# Reshaping a Nanobody Against a Pentapeptide Repeat Protein

The target was a pentapeptide repeat-containing protein from the Parcubacteria group.

Target sequence: MNKKINSKNYKKRFLLSWQFKKCRLELCSFRKTKISSTKFIDCLIKETDFTDADLTDVNFRESDLEKSIFLNTNLSKAKFIGARNYLIDPNKNKITKARFSAPEALALLDFFDIIVE

Starting nanobody, numbered sequentially rather than by an antibody scheme: QVKLQQSGGGLVQPGGSLRLSCAASESISSINVMGWYRQAPGNQRELVATITSRGNILYADSVKGRFTISRDNAKNTVYLQMNNLEPGDTAVYYCNLLDRISPYSQRSYWGQGTQVTVSS

Structure prediction before any mutation:
Amino acid sequence: MNKKINSKNYKKRFLLSWQFKKCRLELCSFRKTKISSTKFIDCLIKETDFTDADLTDVNFRESDLEKSIFLNTNLSKAKFIGARNYLIDPNKNKITKARFSAPEALALLDFFDIIVE
Amino acid sequence: QVKLQQSGGGLVQPGGSLRLSCAASESISSINVMGWYRQAPGNQRELVATITSRGNILYADSVKGRFTISRDNAKNTVYLQMNNLEPGDTAVYYCNLLDRISPYSQRSYWGQGTQVTVSS
């Protein structure tokens, strides 16, 4: 399109075009990659390595993340609503403003060796 | 595969009490979270109470002071004592287990559900 497009329209269109739905990713590596704002909706993402990756604003909604590795991973604003089988150490990853759902989110407490009454 | 077997539930008058139980069928890891969730018709499943293997407990605000969660680690069983039941507690109650299977993975299991009905 040769018309001028404001930044809002470009950002919205770009975000919607980077989406994987019902995909299978197994034994993959995203080590040290930048895949921020990527959507993985209802995907099988098993045994996949995200070490040192930038996953800012990534969306894992409804995805199965069994045995996938999150180490030194930027998960700021990442979305895990309905995601399952992940285990994310908040002391070894950046999870600022990340969104989780129960029950999986409750495992985060066990990384702090605390007692909640 | 681990299976969660629930027991308890039923029909009770307002102000009454019920006790729910949920047992894992096999050995589970020493680091896990067990809990209770409930779902009324037309609503999303909501948290009721959870307890970690280290003893950390969380209750939904709506049940604090009325419900008590406890666990028996030797039997891999979680319990929910429900006192002073109200009609708003009517729902199917589901047990959940989060079992840490490796340093990078956990697995979630759900019980079959049990109906709790509080009617005057």
């Amino acid at each position: 399109m040769n018309k001028k497009i404001n930044s809002k329209n470009y950002k919205k269109r770009f975000l919607l075009s980077w989406q994987f739905k019902k995909c299978r990713l197994e034994l993959c590596s995203f080590r040290k990659t930048k895949i921020s704002s990527t959507k993985f909706i209802d995907c099988l993402i098993k045994e996949t390595d995200f070490t040192d990756a930038d996953l800012t604003d990534v969306n894992f909604r409804e995805s199965d993340l069994e045995k996938s590795i999150f180490l030194n991973t930027n998960l700021s604003k990442a979305k895990f609503i309905g995601a399952r089988n992940y285990l994310i150490d908040p002391n070894k990853n950046k999870i600022t403003k990340a969104r989780f759902s129960a029950p999986e989110a409750l495992a985060l407490l066990d990384f702090f060796d605390i007692i909640v009454e | 595969q681990v299976k969660l077997q629930q027991s308890g539930g039923g029909l009770v008058q307002p102000g009454g009490s019920l006790r729910l139980s949920c047992a894992a069928s096999e050995s589970i890891s020493s680091i896990n979270v067990m809990g209770w969730y409930r779902q009324a018709p037309g609503n999303q499943r909501e948290l009721v109470a959870t307890i970690t293997s280290r003893g950390n407990i969380l209750y939904a605000d709506s049940v604090k002071g009325r419900f008590t969660i406890s666990r028996d680690n030797a039997k891999n069983t979680v319990y929910l004592q429900m006192n002073n039941l109200e009609p708003g507690d009517t729902a199917v109650y589901y047990c959940n287990l989060l079992d840490r299977i490796s340093p990078y993975s956990q697995r979630s299991y759900w019980g079959q559900g049990t109906q709790v009905t509080v009617s005057s």

The target site included a largely helical stretch from Pro103 to Phe111, a loop from Asp113 to Val116, and further loops spanning Glu66 to Leu71 and Asn85 to Leu87. The nanobody's CDR1 met the helical surface, CDR2 extended from there toward target Val116, and CDR3 reached across to the other loops.

All structures and binding changes here were computed by a model, not measured. Each step edited the current lead, the best design up to that point.

## The CDR2 edge and the CDR3 contacts

The first step paired R54K in CDR2 with S105R in CDR3 and was predicted to diminish binding greatly. Binder Arg54 had formed a salt bridge with target Asp113, while binder Ser105 had hydrogen-bonded to the backbone of target Lys67 and Asn85. The variant could not be placed reliably. Arginine at 105 may have been too bulky, and its charge unwelcome beside a lysine.

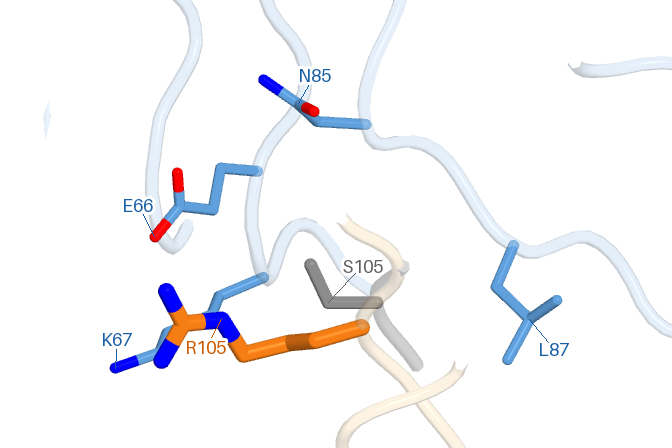
S105R laid onto the earlier pose, with the old side chain gray, the new one orange and target Glu66, Lys67, Asn85 and Leu87 blue. In every panel, a dashed line is a polar contact in that particular model; the description keeps to bonds found in a majority of the models.

With G55A in CDR2 and L98G in CDR3, the nanobody was far less likely to bind, by the model. Binder Gly55 had only grazed target Val116, but binder Leu98 had rested against target Pro103 and Glu104. No dependable structure emerged. Removing the leucine side chain plausibly left a gap, although the alanine could also have contributed.

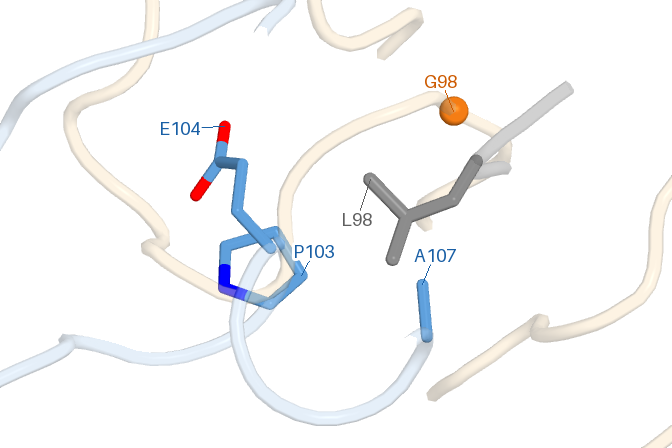
L98G laid onto the earlier pose, beside target Pro103, Glu104 and Ala107.

The CDR3 edits L98I and S108T were predicted to be harmful, though less severely, and the starting design remained the current lead. Binder Ser108 had used its backbone to hydrogen-bond with target Asn85. The new contacts were uncertain, but both replacements branch close to the backbone, which may have disturbed that bond or the fit of binder residue 98 against target Pro103.

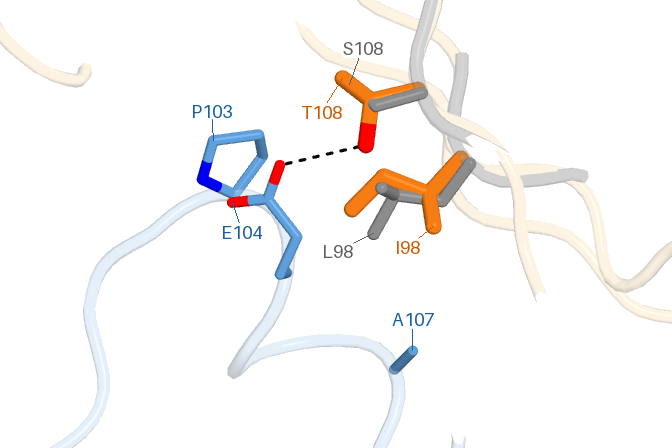
L98I and S108T, shown with target Pro103, Glu104 and Ala107.

S102T and Q106L, also in CDR3, were predicted to boost binding, and both were carried forward. Binder Ser102 had scarcely reached target Leu87, whereas Thr102 lay against target Lys67. Binder Leu106 kept the glutamine's backbone pairing with target Asn85, exchanging a hydrogen bond to target Tyr86 for contact with Leu87. Added nonpolar contact may explain the gain, though neither edit was tested alone. Elsewhere, CDR2 gained contacts with target Leu106, Leu109 and Asp110, while binder Tyr37 and Thr50 lost theirs.

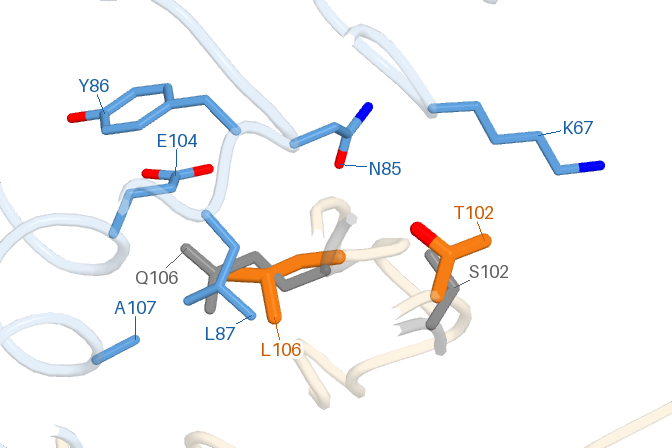
Q106L and S102T, shown with target Lys67, Asn85, Tyr86 and Leu87.

The variant with CDR3 edits Y104H and R107D was predicted to bind much worse than this new lead. Binder Tyr104 had leaned on target Ile69 and paired its backbone with target Leu87. Binder Arg107 had made a salt bridge with target Glu66, despite lying near the positive Lys67. The new arrangement was unresolved, but aspartate could have repelled Glu66, and histidine offered less nonpolar surface.

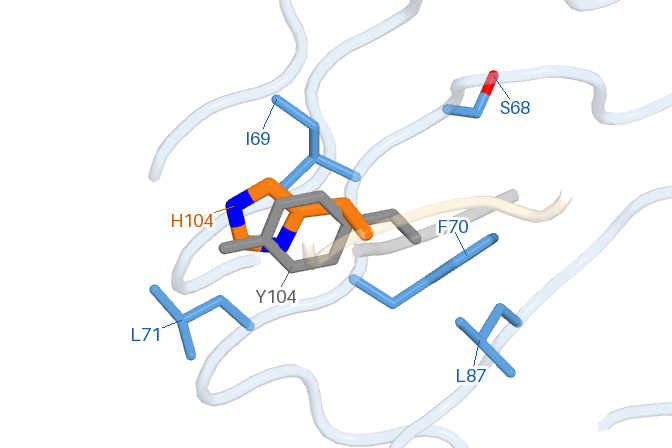
Y104H, shown with target Ser68, Ile69, Phe70, Leu71 and Leu87.

On its own, the CDR3 edit R100Y was predicted to be very harmful. Binder Arg100 had lain against target Leu87 without forming a salt bridge. The model gave no trustworthy placement for the tyrosine variant; perhaps a rigid ring could not fit where a flexible chain had.

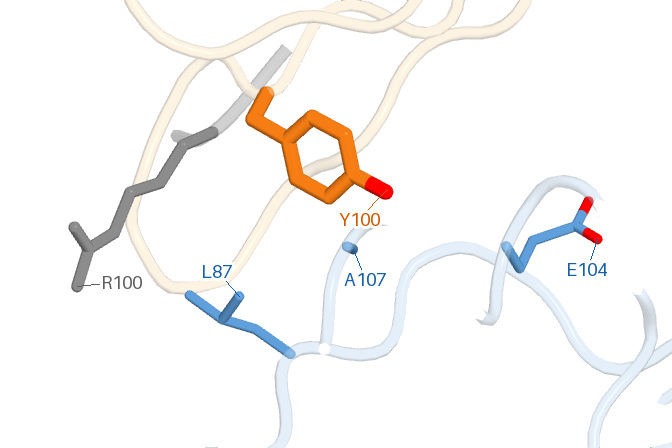
R100Y, shown with target Leu87, Glu104 and Ala107.

## The target's exposed backbone and Leu87

Combining N56S in CDR2 with S105G in CDR3 made binding far less likely, by the model. Binder Asn56 had hydrogen-bonded to the backbone of target Ile114 and Val116 while touching Leu109 and Ile115. The variant's contacts could not be established. Serine may have been too short to replace asparagine, and glycine at 105 had no hydroxyl to offer the backbone of target Lys67 and Asn85.

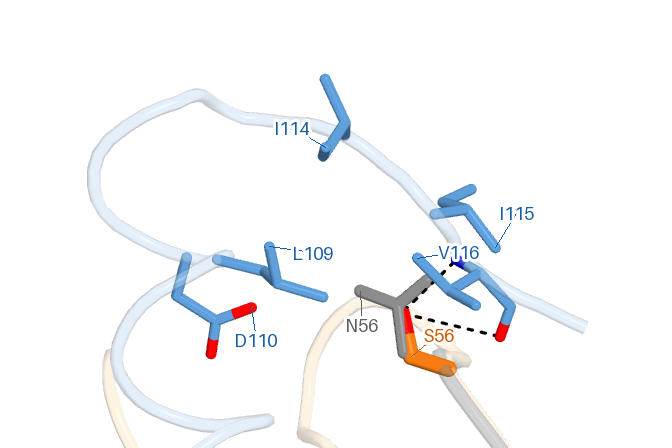
N56S, shown with target Leu109, Asp110, Ile114, Ile115 and Val116.

N56Y in CDR2 and L98N in CDR3 were predicted to diminish binding sharply. With no reliable structure, the cause could only be inferred. Tyrosine probably could not reproduce the compact amide's bonds to the target backbone, while asparagine at binder position 98 brought a polar group to the nonpolar ring of target Pro103.

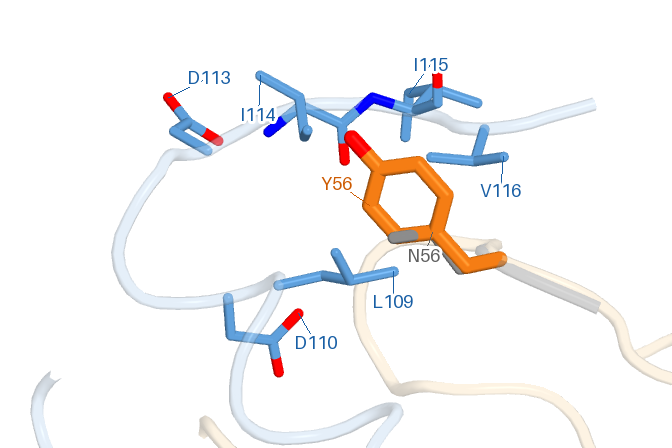
N56Y laid onto the earlier pose, beside target Leu109, Asp110 and Asp113 to Val116.

A nanobody bearing R100P and R107E in CDR3 was predicted to bind far worse, and its position on the target was uncertain. Proline may have distorted the binder loop near target Leu87. Glutamate, like the earlier aspartate, put a negative charge where arginine had paired with target Glu66.

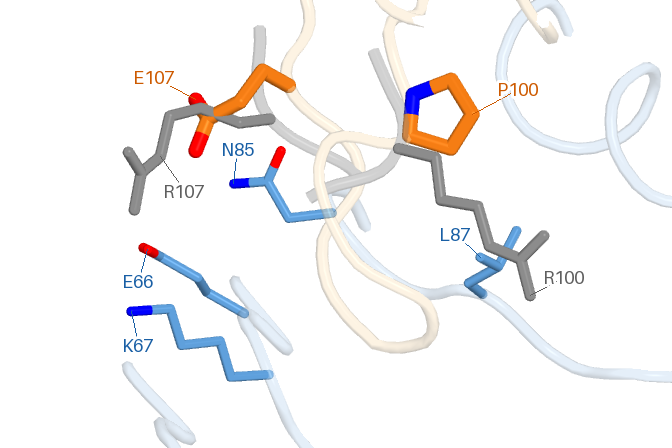
R107E and R100P, shown with target Glu66, Lys67, Asn85 and Leu87.

The single CDR3 edit R100F was predicted to diminish binding greatly, so the S102T and Q106L design remained the current lead. Although its contacts were unresolved, phenylalanine fared like tyrosine. This suggested that the difficulty beside target Leu87 lay in the ring itself rather than in tyrosine's hydroxyl.

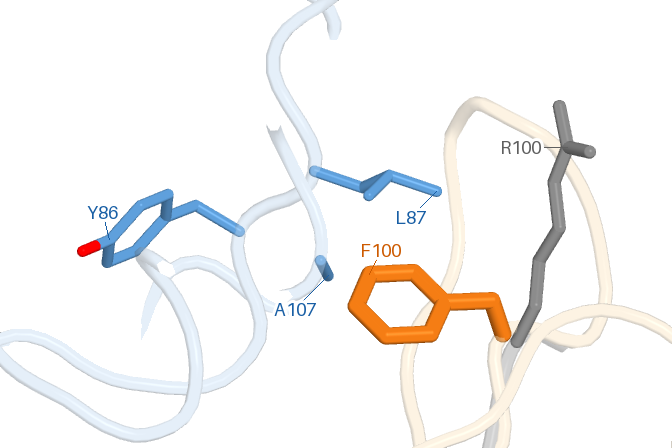
R100F laid onto the earlier pose, beside target Tyr86, Leu87 and Ala107.

## Target Asp110 and the Glu66 loop

T52S in CDR2 was predicted to be helpful and joined the current lead. Binder Thr52 had sat against target Leu106; Ser52 instead hydrogen-bonded to target Asp110, and binder Val33 gained contact with that leucine. Both side chains carry a hydroxyl, so shedding the methyl group probably let it turn toward the carboxylate.

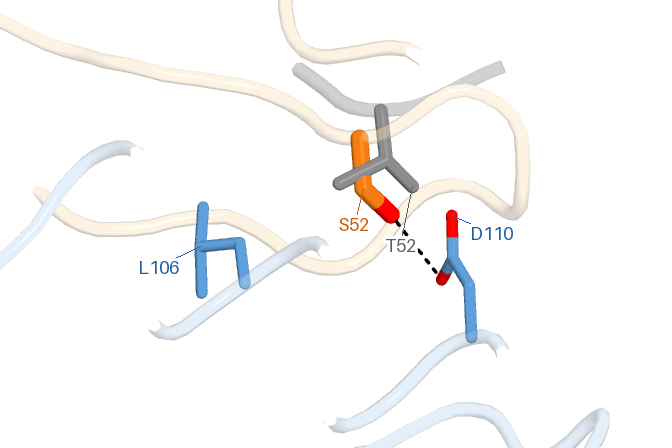
T52S, shown with target Leu106 and Asp110.

The next step, Y104R in CDR3, left the design much less likely to bind, by the model. Binder Tyr104 had still been touching target Ile69 and pairing with the Leu87 backbone, and the variant had no dependable placement. Taken with the histidine variant, this suggested that the site preferred a large, uncharged ring to a more polar side chain.

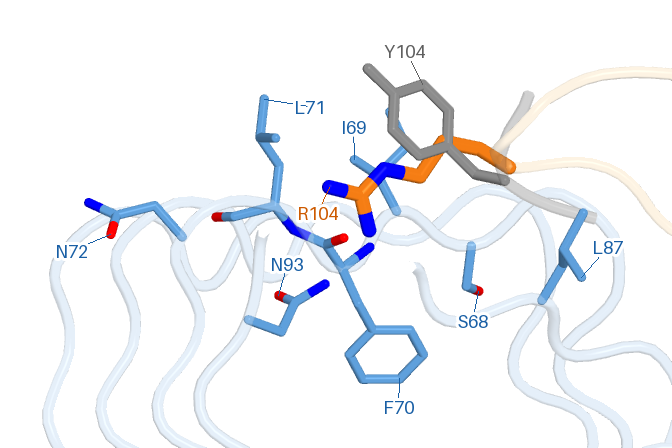
Y104R laid onto the earlier pose, beside target Ser68 to Asn72, Leu87 and Asn93.

Together, R54K in CDR2 and R107Y in CDR3 were predicted to be very harmful. Binder Lys54 kept the salt bridge to target Asp113 but replaced the one to Asp110 with a hydrogen bond to that residue's backbone. Binder Tyr107 touched target Glu66 without the former charge pairing. Binder Ile101 also lost contact with Glu66, and binder Ser108 its bond to target Asn85. Weaker electrostatic attraction was a plausible cause.

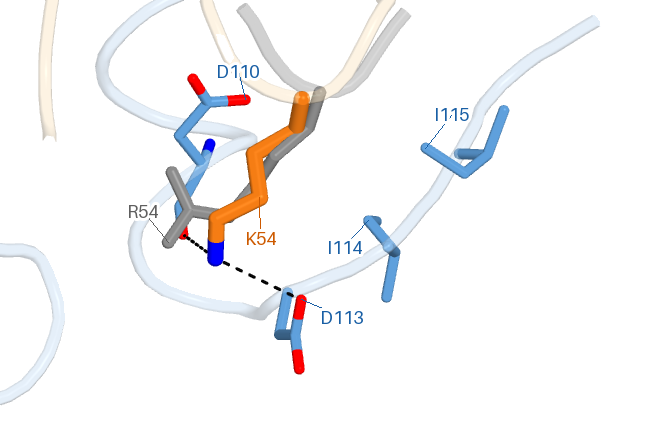
R54K, shown with target Asp110, Asp113, Ile114 and Ile115.

## The helical surface and its flanks

V33N in CDR1 was predicted to diminish binding steeply. Binder Val33 had nestled among target Pro103, Leu106 and Ala107, whereas Asn33 only brushed the leucine. A polar amide apparently suited this nonpolar patch poorly. Binder Tyr37, Asn96 and Trp110 gained contact with target Pro103, but binder Ser53 lost a hydrogen bond to target Asp110, and binder Arg54 its close fit against Asp110 and Asp113.

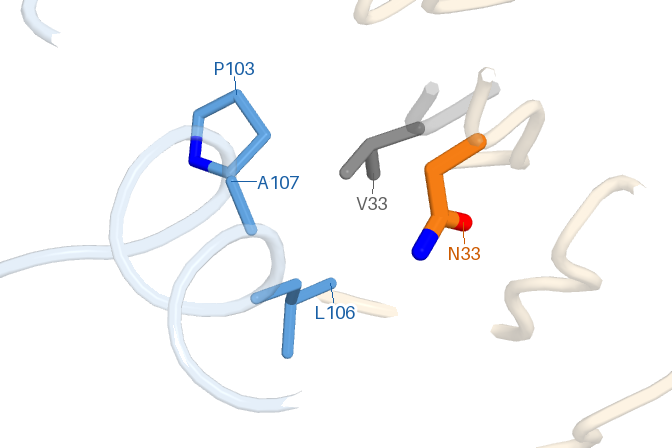
V33N, shown with target Pro103, Leu106 and Ala107.

With I101T and R107Y in CDR3, the design was predicted to bind far worse. Binder Ile101 had lain along target Glu66 and Lys67, which binder Arg107 also approached. The new contacts were uncertain, but a smaller threonine and an uncharged tyrosine may have weakened both fit and attraction at this loop.

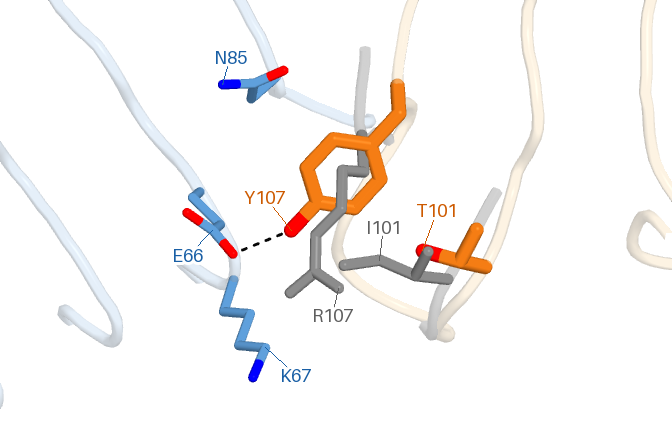
R107Y and I101T, shown with target Glu66, Lys67 and Asn85.

V33I in CDR1 and T50I in CDR2 made binding more likely, by the model, and both entered the current lead. Binder Ile33 retained valine's contacts with target Pro103, Leu106 and Ala107. Binder Ile50 kept threonine's contact with target Leu106 and reached Pro103 as well. The pair probably covered the nonpolar patch more fully, outweighing the loss of the bond between binder Ser108 and target Asn85.

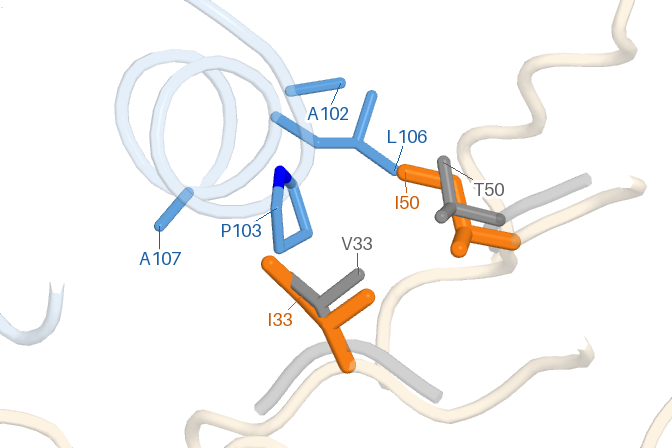
V33I and T50I, shown with target Ala102, Pro103, Leu106 and Ala107.

R54L in CDR2 and R100S in CDR3 were predicted to boost binding and were kept. Binder Leu54 gave up the salt bridge to target Asp113, yet still touched Asp110 and Asp113 and added Ile115. Binder Ser100 made only glancing contact with target Leu87, where arginine had rested. Binder Asn56 gained a hydrogen bond to target Asp110, and binder Leu106 reached target Glu104. A closer overall fit may have compensated for the lost salt bridge, but the edits' contributions could not be separated.

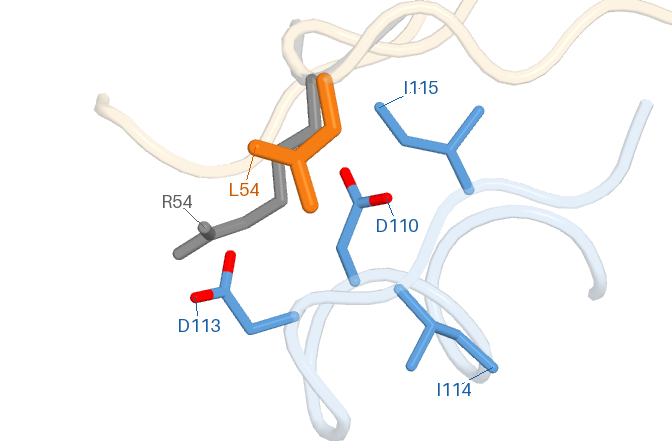
R54L, shown with target Asp110, Asp113, Ile114 and Ile115.

The CDR2 edit S52E was predicted to be very harmful and was not kept. Binder Ser52 had touched target Leu106 and hydrogen-bonded to Asp110. The variant could not be placed with confidence, but glutamate probably crowded a space where even threonine had fared worse than serine, while bringing like charges together.

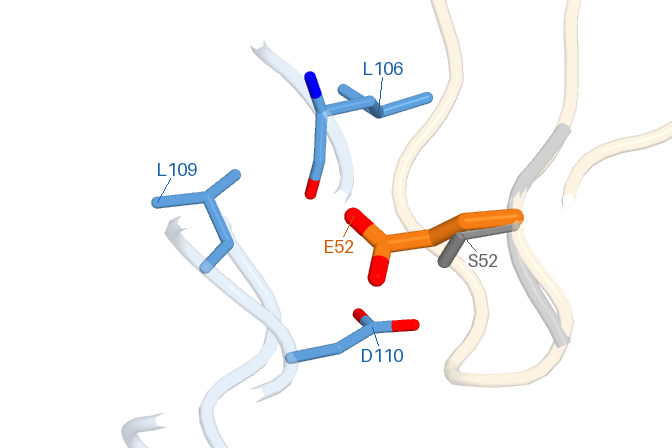
S52E laid onto the earlier pose, beside target Leu106, Leu109 and Asp110.

## The interface as a whole

The best design carried V33I, T50I, T52S, R54L, R100S, S102T and Q106L. It was predicted to bind far better than the starting nanobody, with a confidently modelled interface.

Final sequence: QVKLQQSGGGLVQPGGSLRLSCAASESISSINIMGWYRQAPGNQRELVAIISSLGNILYADSVKGRFTISRDNAKNTVYLQMNNLEPGDTAVYYCNLLDSITPYSLRSYWGQGTQVTVSS

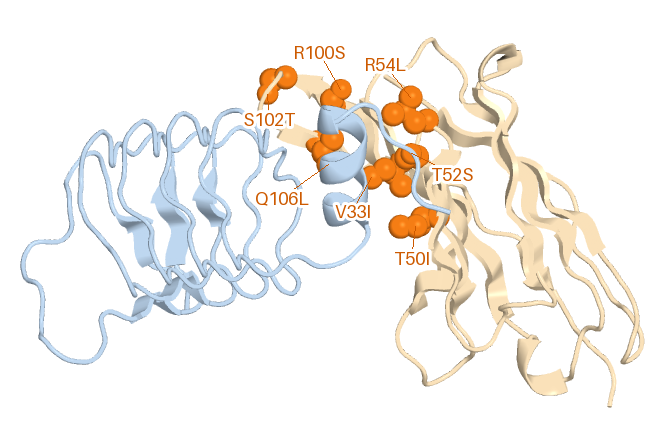
The final complex, with the target pale blue, the binder pale orange and side chains that differ from the start as orange spheres.

On the helical surface, the predictions favored aliphatic side chains at binder positions 33, 50 and 98, together covering target Pro103, Leu106 and Ala107. Beside them, they favored a small hydroxyl at binder position 52 for target Asp110 and an asparagine at 56 for the backbone of target Ile114 and Val116. Leucine at binder position 54 was favored jointly with serine at 100.

In CDR3, the favored designs kept Ile101 and a positive Arg107 at target Glu66, Tyr104 against target Ile69, and Ser105 bonded to the target backbone. Binder Leu106, introduced with Thr102, added nonpolar contact with target Leu87.

The clearest things to avoid, each predicted from a single edit, were a polar amide at binder position 33, glutamate at 52, aromatic rings at 100 and arginine at 104. Paired edits also argued, less directly, against replacing binder Asn56, Leu98, Ser105 or Arg107.